Nanobody substitutions against a TIGR00725 family protein

The target is a TIGR00725 family protein, with this sequence: MKSSGWSVERPLRIAVVGSSEATPQEEAWAYTVGRRLAEAGAVVICGGRGGVMEAVCRGAVEAGGLTVGILPGSDPAEANPYVRLPLPTGLGEARNALVVRAAEAVIAIGGEFGTLSEIALALKWGIPVIGLGTWTLHRPGITVPMETVSSPEEAVARALARARARHAPAS

The starting nanobody, numbered sequentially along its chain, is: QVQLVESGGGLVRTGGSLRLSCAASGSINEDYLFKWYRQAPGLQREWIATISSRYPPSYASSVEGRFTGSRENEETVYLYLNNLEPEDTAVYYCEVFHIRTWESYWGQGTQVTVSS

All structures here are computed, and the effect of each substitution is inferred from a predicted interface rather than measured.

The first mutant is S58->I + I99->S. In the binder, CDR2 residue S58 hydrogen bonds to target Y31 and E62, while CDR3 residue I99 rests against target Y82. The pair is predicted to destabilize the complex greatly, and no reliable binding mode emerges. Losing either the serine hydroxyl or the greasy isoleucine could be responsible.

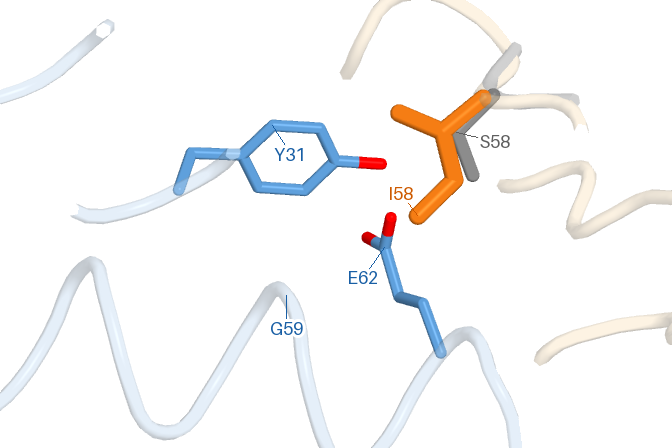
S58->I overlaid on the earlier pose near target Y31 and E62, with the old side chain gray, the new one orange and target residues blue. These views use one predicted model apiece and draw its polar contacts as dashes; some don't hold up in repeat predictions, and the text doesn't count them.

Y55->W + I99->F changes the CDR2 tyrosine lying against target R58, along with the isoleucine at target Y82. This mutant is expected to be a much weaker binder than the starting design, and its placement is uncertain. Both new side chains are larger, so crowding at either site is plausible.

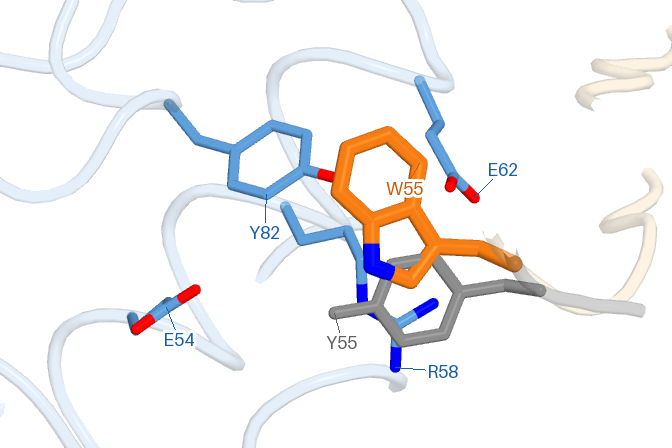
Y55->W overlaid on the earlier pose, with target E54, R58, E62 and Y82.

S58->D + I99->M alters the serine bonded to target Y31 and E62 and the isoleucine beside target Y82. A large destabilization is predicted, with no trustworthy pose. Aspartate would put a negative charge next to E62, and methionine is more flexible than isoleucine, but their effects cannot be separated.

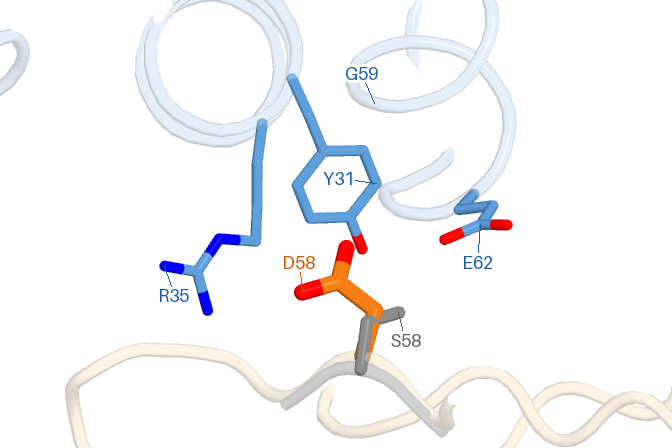
S58->D overlaid on the earlier pose, with target Y31, R35 and E62.

F97->L + W102->Y replaces the CDR3 aromatics that contact target V61 and R84, respectively. The result is expected to bind far more weakly and cannot be docked with confidence. Both side chains shrink, which may leave CDR3 covering the target less well.

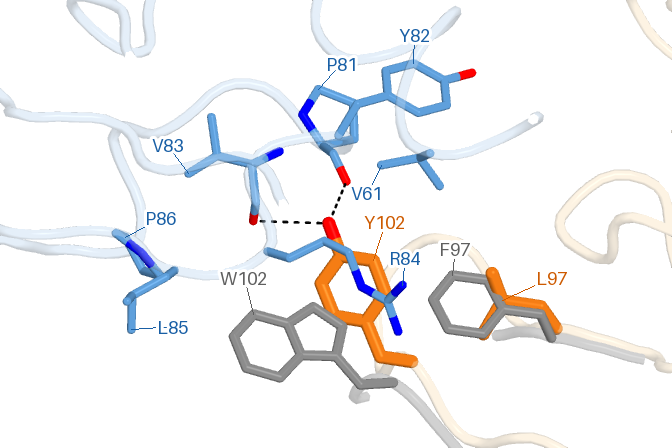
F97->L + W102->Y, with target V61, Y82, V83 and R84.

In L33->F + Y55->F, the CDR1 leucine only grazes target V61 and E62, and the tyrosine lies along target R58. Together the substitutions are predicted to destabilize the complex severely, leaving its geometry unresolved. Added bulk at 33 and the missing hydroxyl at 55 are both possible causes.

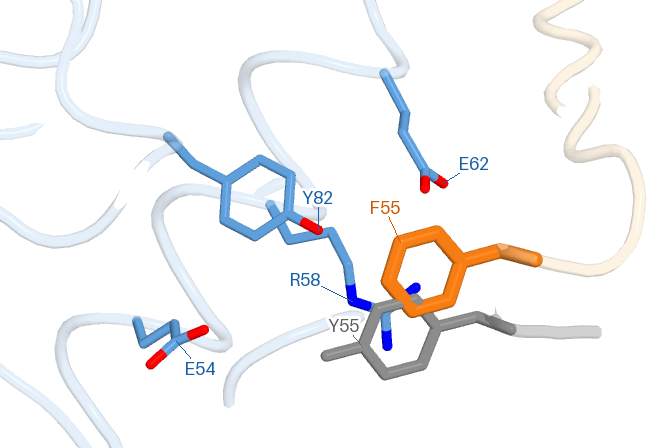
Y55->F, with target E54, R58, E62 and Y82.

W102->R exchanges the tryptophan against target R84 for a long cation. The mutant is expected to be a much weaker binder, with no dependable pose. In this sequence, giving up a broad ring and bringing a positive charge toward R84 may be too costly.

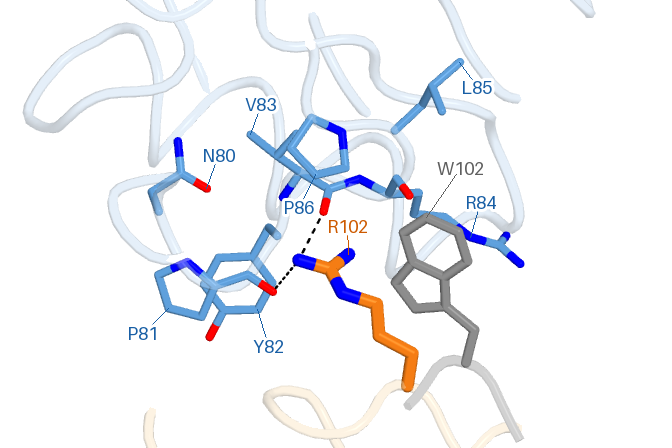
W102->R, with target N80, V83, R84 and P86.

K35->I changes a CDR1 lysine that hydrogen bonds to the backbone of target V61 and leans on target E62. The prediction is a strongly destabilized complex of uncertain arrangement. Isoleucine has neither the reach nor the amino group to make that bond, which probably explains the loss.

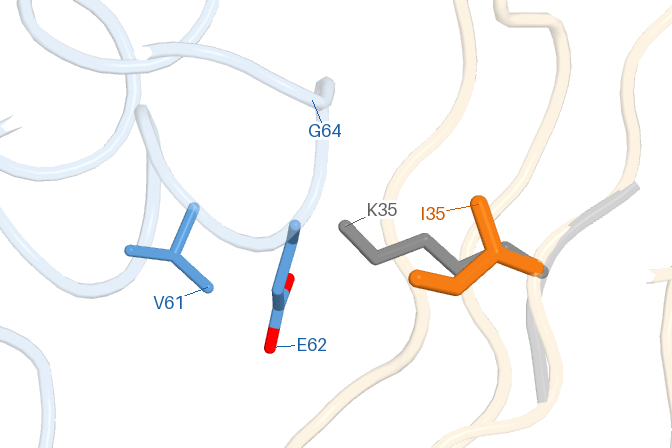
K35->I overlaid on the earlier pose, with target V61, E62 and G64.

S58->Y puts a phenol in place of the serine that bonds to target Y31 and E62. Far weaker binding is expected, and the nanobody finds no convincing position. Tyrosine keeps a hydroxyl but holds it much farther from the backbone, suggesting that size matters here.

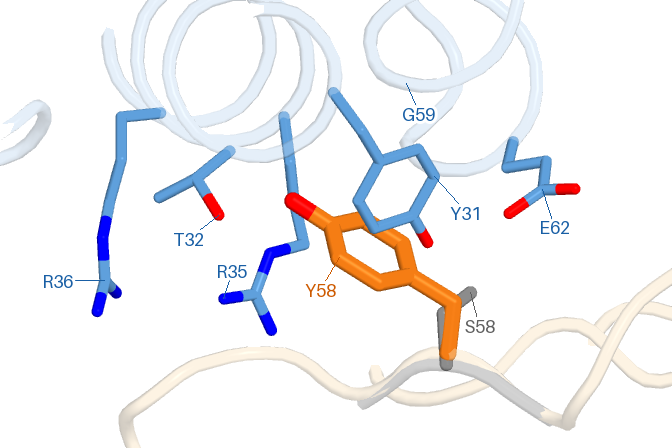
S58->Y overlaid on the earlier pose, with target Y31, R35 and E62.

T50->R + W102->L changes a CDR2 threonine that touches target E62 and bonds to its backbone, plus the tryptophan at target R84. This combination is predicted to destabilize the complex heavily and gives no credible pose. Arginine could in principle pair with E62, but it may not fit where threonine sits, and leucine offers R84 less surface.

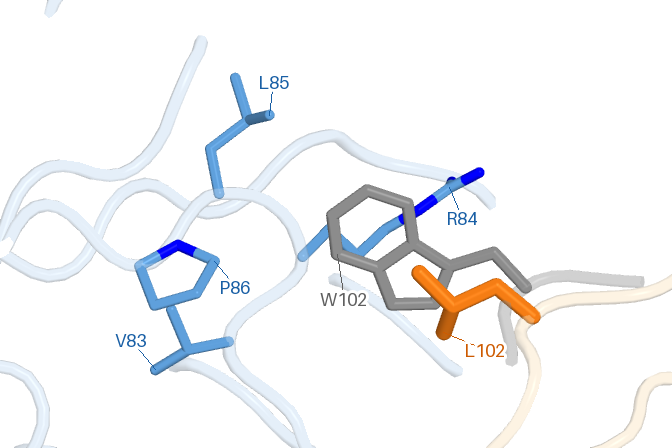
W102->L overlaid on the earlier pose, with target V83, R84 and P86.

Y59->T alters a CDR2 residue whose backbone hydrogen bonds to target R35. The substitution is predicted to stabilize the complex, and this mutant becomes the best design so far. T59 keeps the bond, as a main-chain contact allows, while the salt bridge from binder E64 to target R35 disappears. These contacts do not explain the gain.

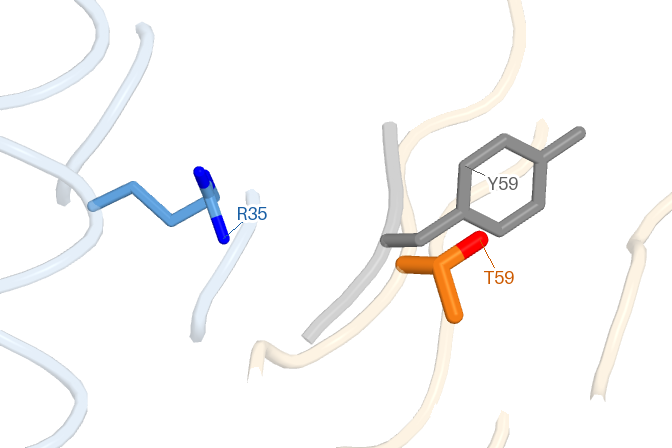
Y59->T, with target R35.

With T59 carried forward, K35->E reverses the charge of the lysine at target V61 and E62. This mutant is expected to bind much more weakly than the best design so far, and its pose is unreliable. Glutamate cannot donate the bond to the V61 backbone and may repel E62. Like isoleucine, it points to a need for the lysine's amino group.

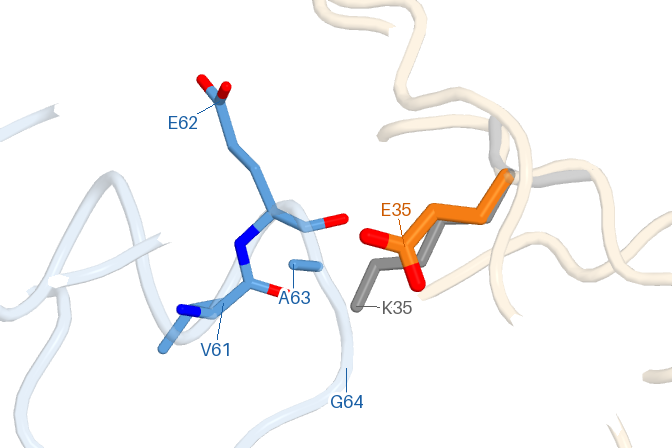
K35->E overlaid on the earlier pose, with target V61, E62 and G64.

I99->W, also on the T59 design, enlarges the side chain that meets target Y82. A sharp drop in complex stability is predicted, without a well-defined binding mode. The indole may be too big for this spot on the target loop.

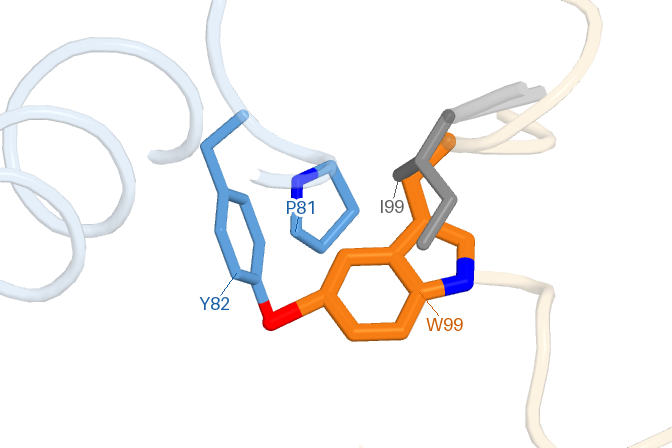
I99->W, with target P81 and Y82.

S58->Y is now tested alongside T59, where the serine still bonds to target Y31 and E62. It is again expected to be a far weaker binder with an uncertain pose. Shrinking the neighboring residue apparently does not make room for a ring at 58.

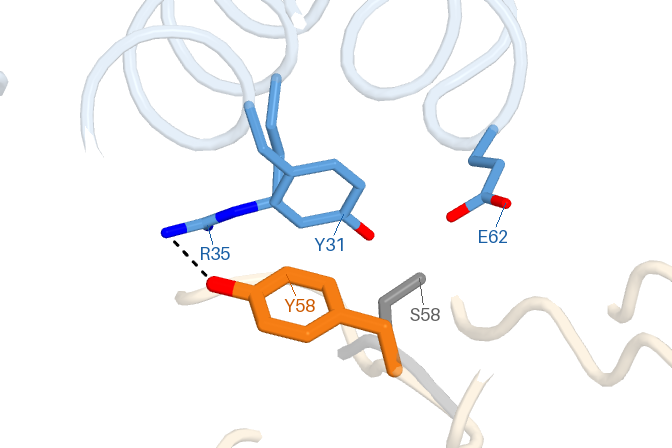
S58->Y, with target Y31, R35 and E62.

F97->Y + W102->R is made on the T59 design, in which F97 contacts target V61 and W102 lies against target V83 and R84. The pair is predicted to stabilize the complex greatly, and both substitutions join T59 in the best design so far. Y97 stays on V61, R102 lies along R84 and hydrogen bonds to the V83 backbone, and binder I99 gains a contact with target P81. The new bond may help anchor CDR3. However, W102->R alone fared badly in the starting sequence, so its value seems to depend on Y97, T59 or both, and neither new substitution can take sole credit.

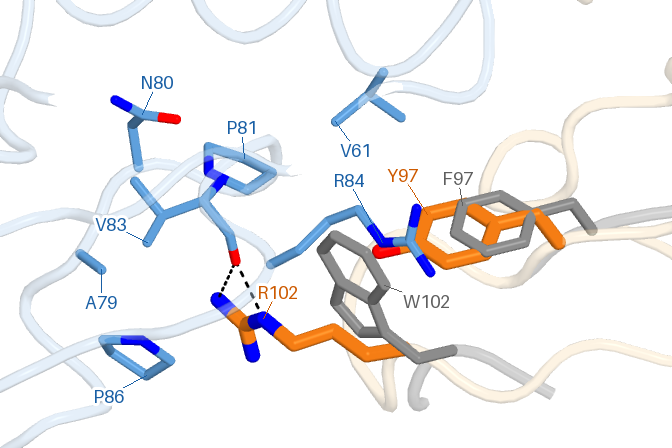
F97->Y + W102->R, with target V61, P81, V83 and R84.

On that design, Y55->Q replaces the ring against target R58 with an amide. Much weaker binding is expected. Q55 still touches R58, so contact alone seems insufficient, and the flat tyrosine may suit the arginine better. The earlier tryptophan and phenylalanine mutants carried other changes, leaving it unclear whether another ring would serve.

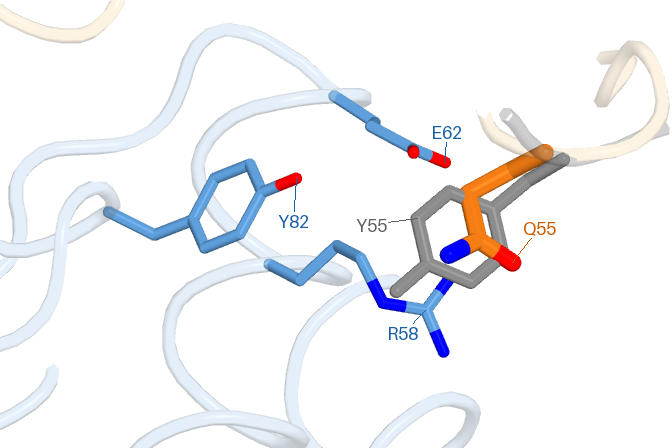
Y55->Q, with target R58, E62 and Y82.

T59->Y + R102->S restores the original residue at the backbone contact with target R35 and shortens the arginine at target V83 and R84. It is predicted to destabilize the complex substantially relative to the best design so far. Y59 retains its bond, but S102 scarcely reaches R84 and makes no bond to V83. Binder S61 also loses a hydrogen bond to target E39, and I99 loses target P81. A looser CDR3 is a likely factor, though the reversal at 59 may contribute too.

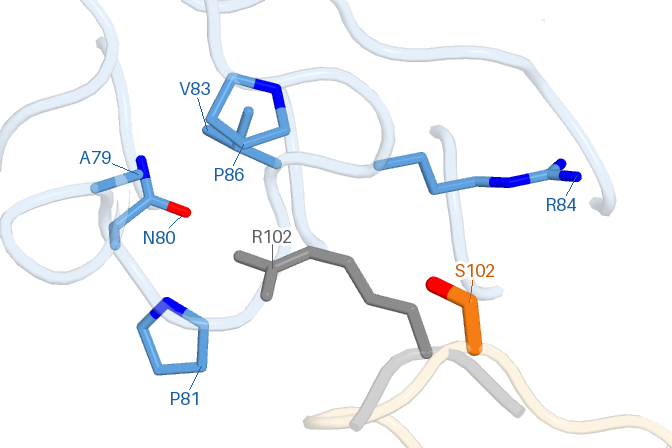
R102->S, with target N80, P81, V83 and R84.

S58->K + I99->L changes the serine, now bonded only to target E62, and the isoleucine touching target P81 and Y82. This mutant is expected to be a far weaker binder than the best design so far. K58 settles against Y31 instead of pairing with E62, and L99 keeps Y82 but not P81. Binder K35 slips off target E62, while R102 gains a bond to the target N80 backbone. The lost contacts probably outweigh that gain, with neither substitution isolated as the cause.

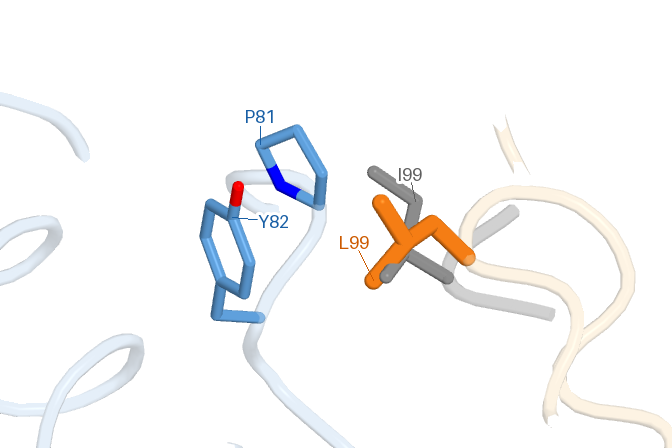
I99->L, with target P81 and Y82.

The best design overall carries Y59->T + F97->Y + W102->R. It has a confidently modelled interface and is expected to be a much stronger binder than the starting nanobody.

Its sequence is: QVQLVESGGGLVRTGGSLRLSCAASGSINEDYLFKWYRQAPGLQREWIATISSRYPPSTASSVEGRFTGSRENEETVYLYLNNLEPEDTAVYYCEVYHIRTRESYWGQGTQVTVSS

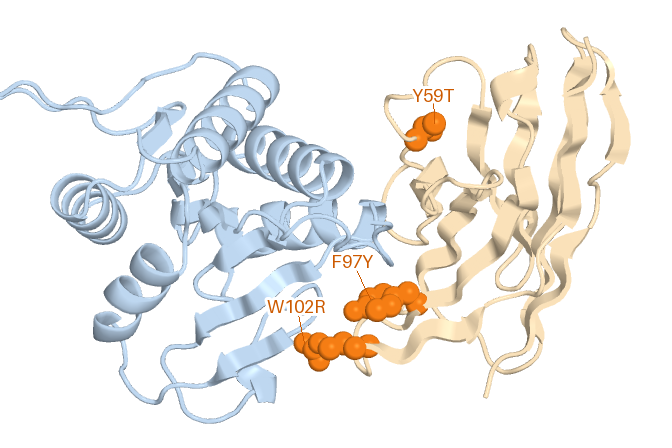
The final complex, with the target pale blue, the binder pale orange and the side chains that differ from the start as orange spheres.

The predictions favor a binder that surrounds the target's helical residues V61 and E62 with hydrogen bond donors: lysine at 35, threonine at 50 and a small serine at 58. Framework W47, which was never varied, spans target R35, E39, E62 and A63 and also bonds to the E62 backbone. Binder S61 bonds to target E39, and Q44 touches target V8. Tyrosine is favored at 55 against target R58, and threonine at 59, whose backbone bonds to target R35.

In CDR3, the predictions favor isoleucine at 99 against target P81 and Y82, with tyrosine at 97 on V61 and arginine at 102 at V83 and R84, best adopted together on the T59 background. They argue against removing the amino group at 35, placing a bulky ring at 58 or 99, trading the ring at 55 for an amide, or introducing R102 without its accompanying substitutions.